Designing a nanobody against a Marinobacter antitoxin

The site on this Xre/MbcA/ParS-like toxin-binding domain poses a chemical problem: its largely helical surface mixes acidic and basic side chains with nonpolar ones. A binder has to cover the greasy parts without stranding charges away from water.

Target sequence: MSQAKRWVTGVTDVNEEEVVAELREQVYREVVALWEGDKANADRWLSSPIRALGDRTPISMMETKPELQKIRSLIDKWQRGAVS

Starting nanobody: QVQLQESGGGLVQAGGSLRLSCAASERTLSSYAIGWFRQGPGKEREFAAAISGNLGFTYYADSVKGRFTISRDNDKNTVYLQMNSLKPDDTAVYYCAATEWLPRGLRFSPENFDYWGQGTQVTVSS

Structure prediction before any mutation:
Amino acid sequence: MSQAKRWVTGVTDVNEEEVVAELREQVYREVVALWEGDKANADRWLSSPIRALGDRTPISMMETKPELQKIRSLIDKWQRGAVS
Amino acid sequence: QVQLQESGGGLVQAGGSLRLSCAASERTLSSYAIGWFRQGPGKEREFAAAISGNLGFTYYADSVKGRFTISRDNDKNTVYLQMNSLKPDDTAVYYCAATEWLPRGLRFSPENFDYWGQGTQVTVSS
């Protein structure tokens, strides 16, 4: 019972740790999609310093909601201007 | 097709430690999320710990947080479960499982994992 309640979507008392973890996996899926499903290249990009992120690696910015949202915004900008 | 093999199980006294290993036969393990599940006597198989693919983020069931540590060694194509402060209630067959993507909503249920090892018995005596 307790483990199932902790992970069930739609429960109004989901803690912030679970929300961040779910967002992290969603952002990772979006990054891999930017690389057309190529996880190896996506992972390489995630481990590389990116100028648009102040020369931080994207993977170092996947621990908090604001950081994850910044990565998502960068991807969205690229898709609108370069790949969409 | 991923083939998984667990090892490191055995008999240990309460308070003791064991390290389980989950090795893959092919070099694809780093692209998969790996979970450890366990099934105690008369119980359903339940989630214990998981690690994402190359990102390396870890997740734990509340019953094992602080006592178990999951880790990955990509050079050895192996995932480990370090189990400390073991209790009799930790007695179970431990399975490693793999899936390409962690389930949406992070619902770590057996049906969300695609490939399974054969299991290794861990017995914790009082």

All structures here, and all gains, losses and ties, are computed rather than measured. Numbering runs sequentially along each chain, not by an antibody scheme. Substitutions are always in the binder, and each mutant is built on and compared with the reference, the best design so far.

1. Q: If you try Leu106Lys, what predicted outcome would you anticipate? A: A decline. Leu106 in CDR3 rests against target Ala21 and Glu22, whereas the mutant cannot be placed reliably. Lysine might seem suited to a neighboring glutamate, but nonpolar contact probably matters more here.

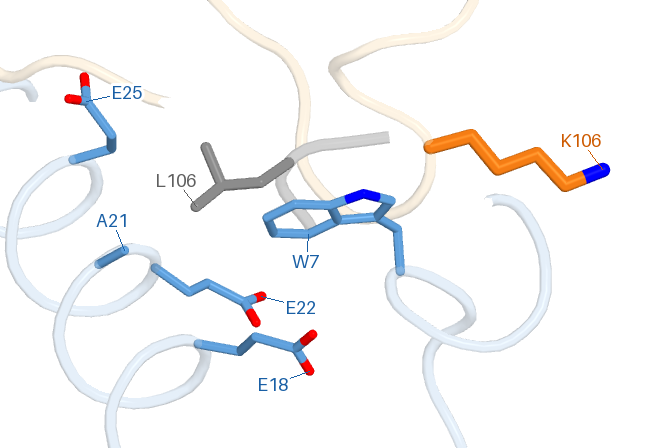
Leu106Lys laid onto the earlier pose near target Ala21 and Glu22, with the old side chain gray, the new one orange and target residues blue. Only one of the repeated predictions is pictured each time, with dashes for its possible hydrogen bonds; some don't hold up in repeat predictions, and the text doesn't count them.

2. Q: What is Glu100Gly/Trp101Glu likely to do to predicted binding? A: Diminish it. In CDR3, the Glu100 backbone hydrogen-bonds to target Lys39, and Trp101 covers target Tyr28, Arg29, Val32 and Lys39. The mutant's position is uncertain. Losing the broad ring or loosening the loop with glycine could each be responsible.

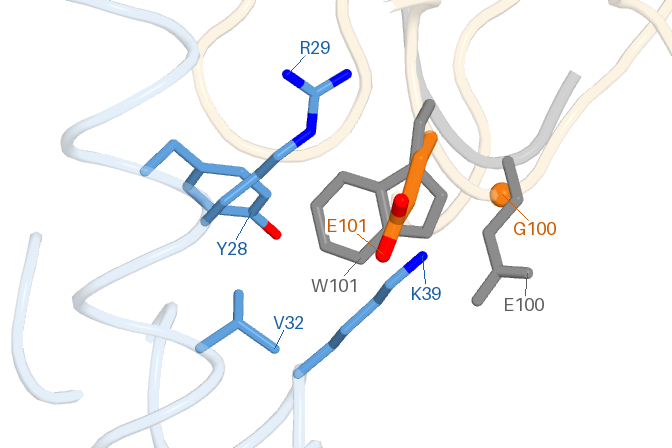
Glu100Gly/Trp101Glu beside target Tyr28, Arg29, Val32 and Lys39.

3. Q: Tighter or looser modelled binding after Leu55Phe/Phe57Trp? A: Much tighter, and this becomes the reference. In CDR2, position 55 keeps target Tyr28 and Ile59 and trades Met62 for Asp43 and Leu46. Position 57 keeps target Arg24 and Met62 and trades Glu63 for Ile59. Binder Asn54 loses its hydrogen bond and packing with target Asp43. The larger aromatics plausibly fill this partly nonpolar patch better, though their shares cannot be separated here.

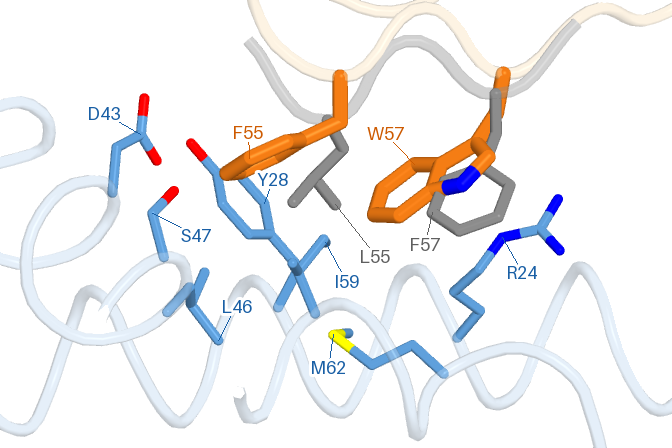
Leu55Phe/Phe57Trp among target Arg24, Tyr28, Leu46, Ile59 and Met62.

4. Q: Is Trp57Phe/Ser109Asn predicted to bind more tightly or more loosely than the reference? A: Far more loosely. Phe57 still meets target Arg24 and Ile59 but no longer reaches Met62. Position 109 in CDR3 has no lasting target contact with either side chain, so the smaller ring is the likelier cause, though it is not isolated.

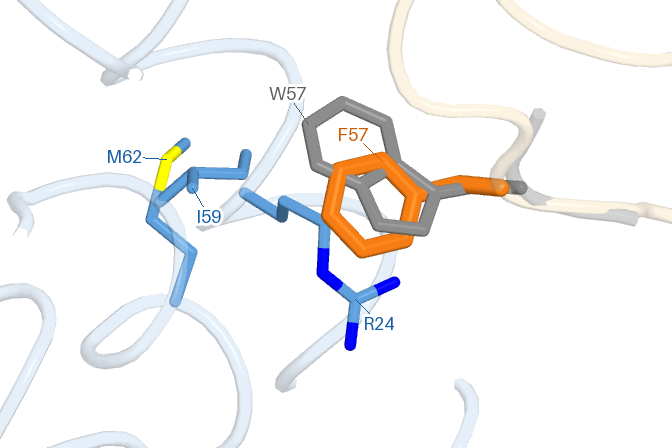
Trp57Phe with target Arg24, Ile59 and Met62.

5. Q: What would you expect the prediction to show for Phe55Gly/Trp57Phe? A: A steep decline. No dependable arrangement emerges. Glycine removes the ring lying against target Tyr28, Asp43, Leu46 and Ile59 while position 57 also shrinks, presumably leaving too little to cover the patch.

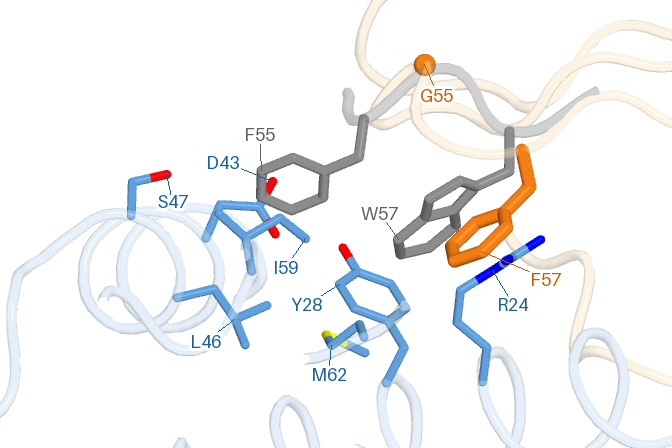
Phe55Gly/Trp57Phe laid onto the earlier pose near target Tyr28, Leu46, Ile59 and Met62.

6. Q: What is Leu102Lys likely to do in the model? A: Weaken binding greatly. Leu102 in CDR3 lies against target Glu25, and its backbone hydrogen-bonds to target Arg29. The mutant finds no convincing fit. Lysine could in principle pair with Glu25, but it may instead spoil the packing and bring positive charge too near Arg29.

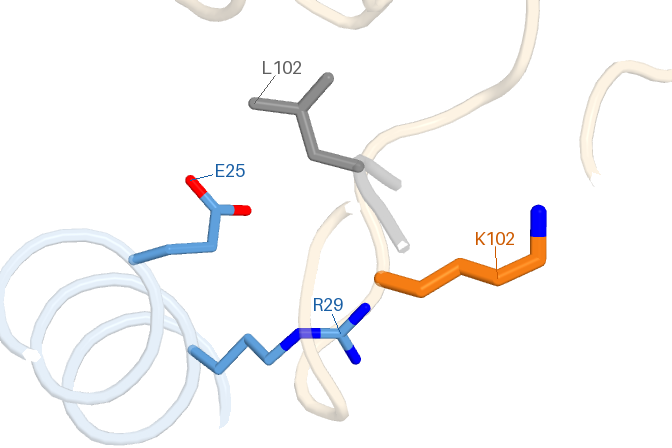
Leu102Lys laid onto the earlier pose beside target Glu25 and Arg29.

7. Q: Tighter or looser predicted binding after Phe55Leu? A: Looser. Leucine touches the same target residues, Tyr28, Asp43, Leu46 and Ile59, and binder Leu106 even adds target Glu25. The contacts alone do not explain the loss, although a flat ring may fill the space more completely. This single reversal shows that Phe55 contributes alongside Trp57.

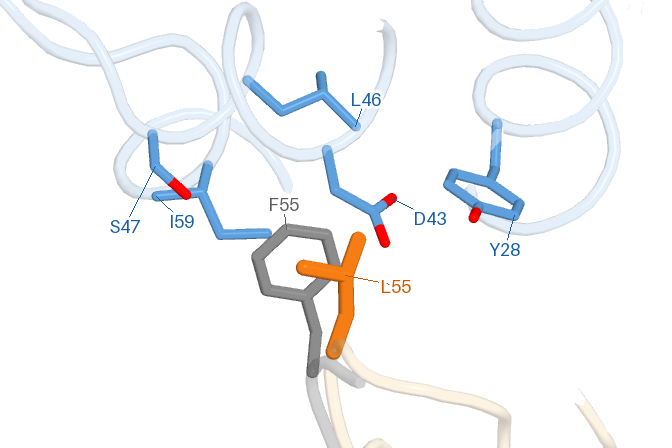
Phe55Leu among target Tyr28, Asp43, Leu46 and Ile59.

8. Q: Does Ser31Gln bind more tightly or more loosely in the prediction? A: Neither; it does about as well, and the reference stays. This CDR1 position hydrogen-bonds to target Lys39 through its backbone, which glutamine supplies just as serine does.

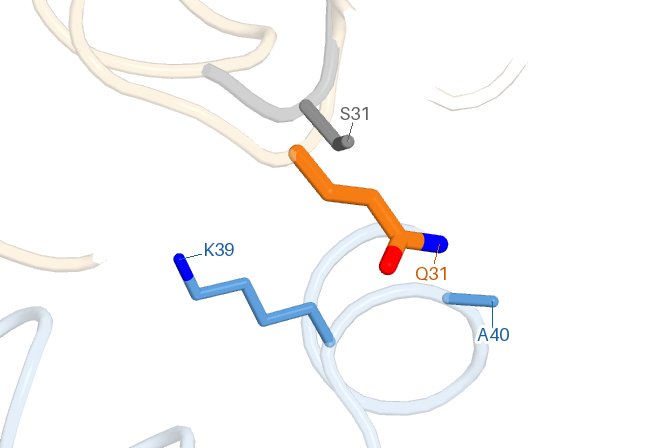
Ser31Gln next to target Lys39 and Ala40.

9. Q: If you try Phe55Val, what computed outcome would you anticipate? A: A decline. Valine keeps target Tyr28 and Ile59 but loses Asp43 and Leu46, and the binder shifts. A short, branched side chain apparently cannot span the patch.

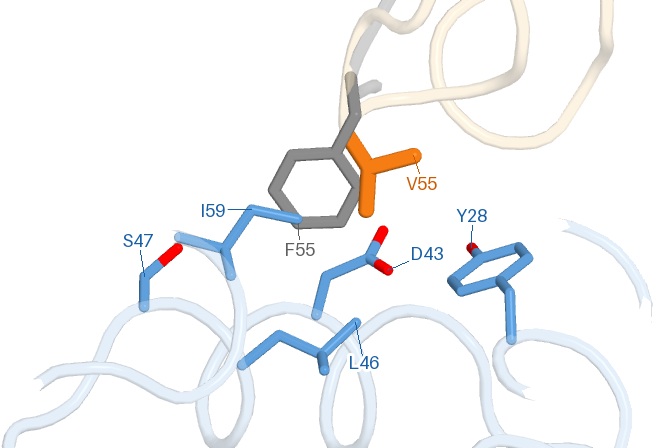
Phe55Val with target Tyr28, Asp43, Leu46 and Ile59.

10. Q: What is Phe55Leu/Leu102Lys likely to do to modelled binding? A: Diminish it sharply. The complex is too uncertain to assign contacts. Both substitutions lose on their own, and together they probably weaken the hold on target Tyr28 and Leu46 through CDR2 and on Glu25 through CDR3.

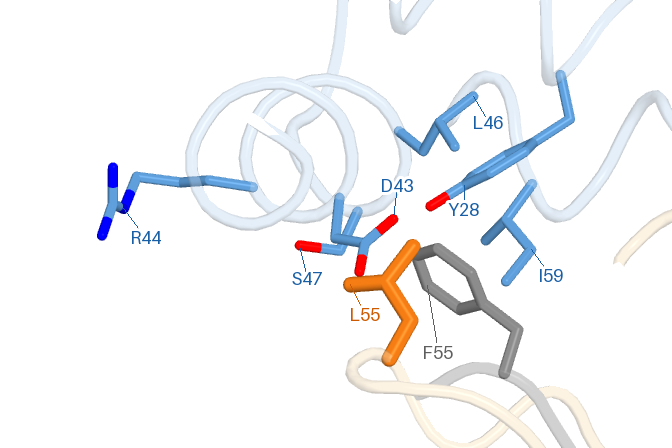
Phe55Leu near target Tyr28, Asp43, Leu46 and Ile59.

11. Q: Tighter or looser computed binding after Phe55Ile/Glu100Arg? A: Much looser, with no trustworthy placement. Isoleucine removes the ring at 55, while arginine reverses the charge at a position whose backbone binds target Lys39. Poorer filling and repulsion are both plausible, and neither is isolated.

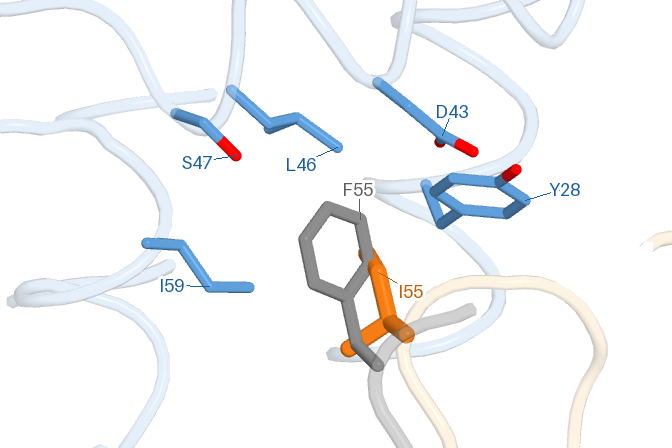
Phe55Ile near target Tyr28, Asp43, Leu46 and Ile59.

12. Q: Is Asn54Ile expected to bind more tightly or more loosely than the reference? A: More loosely. Asn54 in CDR2 only grazes target Asp43, whereas isoleucine presses against it. Extra contact need not help: hydrocarbon may shield the carboxylate from water without offering a hydrogen bond.

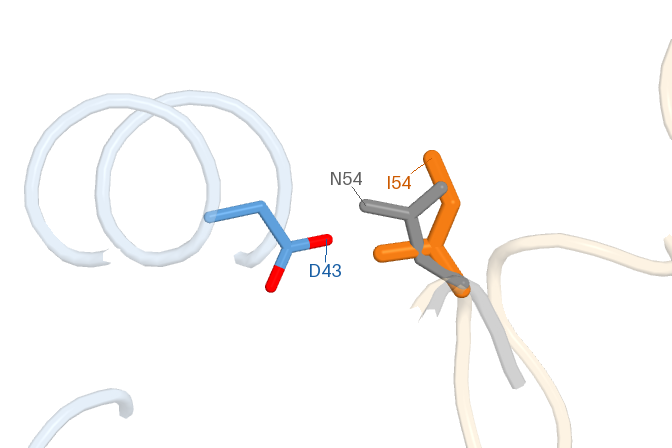
Asn54Ile beside target Asp43.

13. Q: What predicted outcome would you anticipate for Asn54Pro/Trp101Glu? A: A large decline. Proline sits against target Asp43 and binder Leu106 adds target Glu25, but Glu101 gives up target Tyr28 and Val32 and merely brushes Arg29 and Lys39. Opposite charge seems a poor replacement for tryptophan's surface, though proline may also strain CDR2.

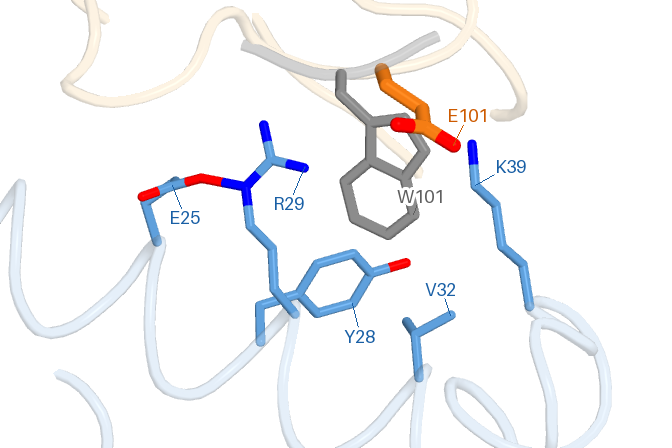
Trp101Glu facing target Tyr28, Arg29, Val32 and Lys39.

14. Q: What is Trp57Phe/Trp101Arg likely to do to predicted binding? A: Reduce it greatly. The model cannot settle on a binding mode. Both interface tryptophans are gone, shrinking the ring beside target Met62 and putting a positive charge where Trp101 meets target Arg29 and Lys39. Either could contribute.

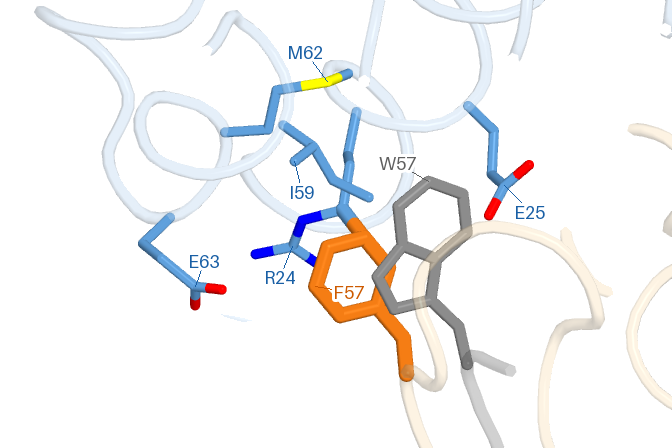
Trp57Phe near target Arg24, Ile59 and Met62.

15. Q: Tighter or looser modelled binding after Leu102Lys/Arg104Gln? A: Looser. Glutamine removes the like-charge encounter between CDR3 Arg104 and target Arg29, but the binder moves and neither new residue keeps a stable contact. Binder Ser31 and Glu100 lose their bonds to target Lys39, and Leu106 leaves target Ala21. Binder Tyr59 now meets that alanine and Lys65 forms a salt bridge with target Glu17, apparently too little compensation.

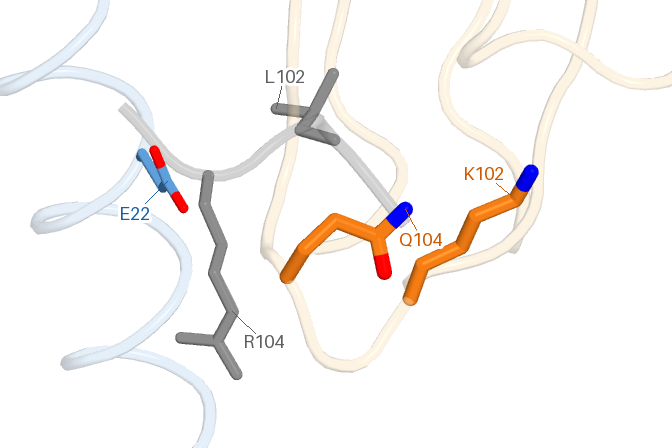
Leu102Lys/Arg104Gln near target Glu22, with the old binder laid onto the new pose.

16. Q: Does the model have Glu100Gln binding more tightly or more loosely? A: More loosely. The backbone bond to target Lys39 survives, and binder Asn54 gains a hydrogen bond to target Asp43, so the contacts do not account for it. Glutamate's charge may help near the target's basic residues, which would fit the losses with glycine and arginine too.

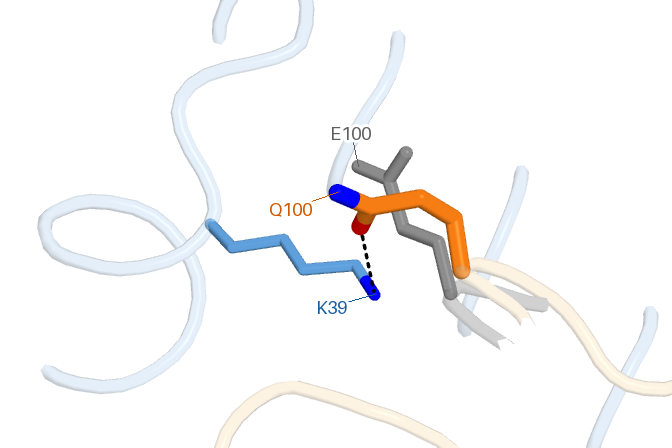
Glu100Gln beside target Lys39.

17. Q: If you try Leu102Ile, what predicted outcome would you anticipate? A: An improvement, and this becomes the reference. Isoleucine keeps the packing against target Glu25 and the backbone bond to Arg29. Binder Gly105 gains a backbone hydrogen bond to target Glu22, while Leu106 lets go of target Ala21. Branching nearer the backbone may hold CDR3 in a more suitable shape.

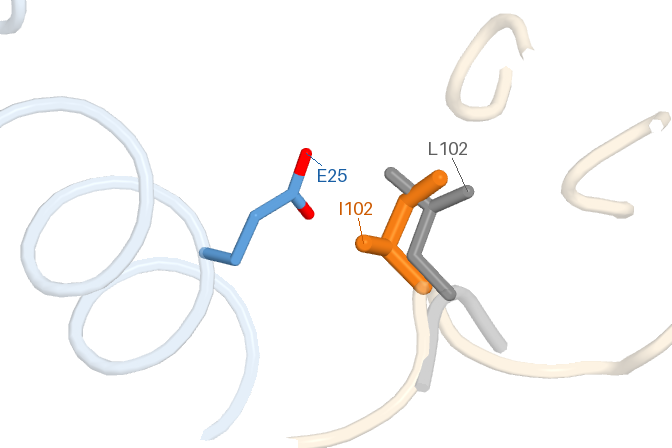
Leu102Ile against target Glu25.

18. Q: What is Ser52Tyr likely to do to computed binding? A: Diminish it. Ser52 in CDR2 scarcely reaches target Glu25. Tyrosine meets target Tyr28, but the binder shifts: its Phe55 loses Tyr28, and its Trp57 and Tyr59 lose their packing and hydrogen bond, respectively, with Glu25. Binder Asp62 also nears the like-charged target Glu18. Regained contacts from Asn54 to target Asp43 and Leu106 to target Ala21 seem not to offset the crowding.

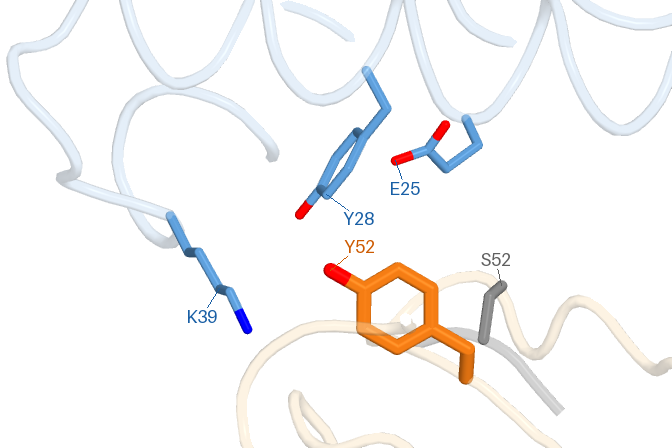
Ser52Tyr with target Glu25, Tyr28 and Lys39.

19. Q: Tighter or looser predicted binding after Pro103Tyr? A: Much looser. Pro103 in CDR3 hardly contacts target Arg29, while tyrosine leans on target Gln26 and the binder moves. Binder Ser52, Asn54 and Tyr59 gain contacts with target Glu25, Asp43 and Ala21, respectively, and Arg104 leaves Arg29. However, Phe55 loses target Tyr28 and Glu100 its bond to Lys39. Proline probably serves to shape the loop.

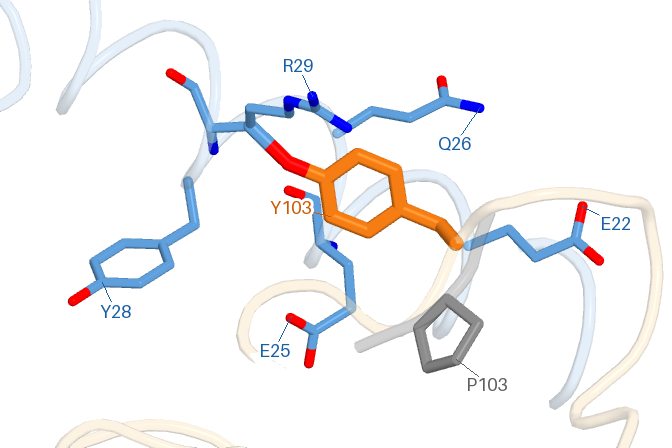
Pro103Tyr near target Glu25, Gln26 and Arg29.

The best design overall carries Leu55Phe/Phe57Trp/Leu102Ile. It has a confidently modelled interface and is predicted to bind far better than the starting nanobody.

Final sequence: QVQLQESGGGLVQAGGSLRLSCAASERTLSSYAIGWFRQGPGKEREFAAAISGNFGWTYYADSVKGRFTISRDNDKNTVYLQMNSLKPDDTAVYYCAATEWIPRGLRFSPENFDYWGQGTQVTVSS

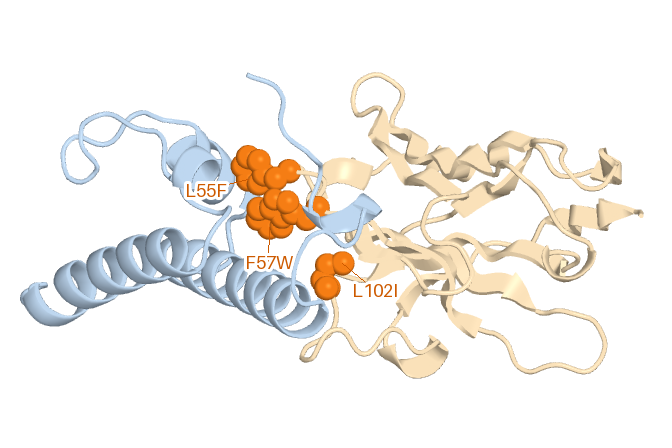
The whole final complex, with the target pale blue, the binder pale orange and side chains that differ from the start as orange spheres.

What does this target want? The predictions favor large aromatics at three binder positions: Phe55 against target Tyr28, Asp43, Leu46 and Ile59; Trp57 across Arg24, Glu25, Tyr28, Ile59 and Met62; and Trp101 over Tyr28, Arg29, Val32 and Lys39. The evidence is most direct for Phe55, since the tryptophans change only alongside other substitutions. Nonpolar side chains suit positions 102 and 106, with isoleucine preferred at 102, and glutamate suits 100. Binder Tyr59 hydrogen-bonds to target Glu25, while the backbone at 31, 100, 102 and 105 secures target Lys39, Arg29 and Glu22.

The predictions disfavor shrinking the aromatics, swapping packing residues for charged ones, putting isoleucine at 54, and placing tyrosine at 52 or 103. Even on this highly charged site, they reward close packing and a preserved loop shape over added opposite charges.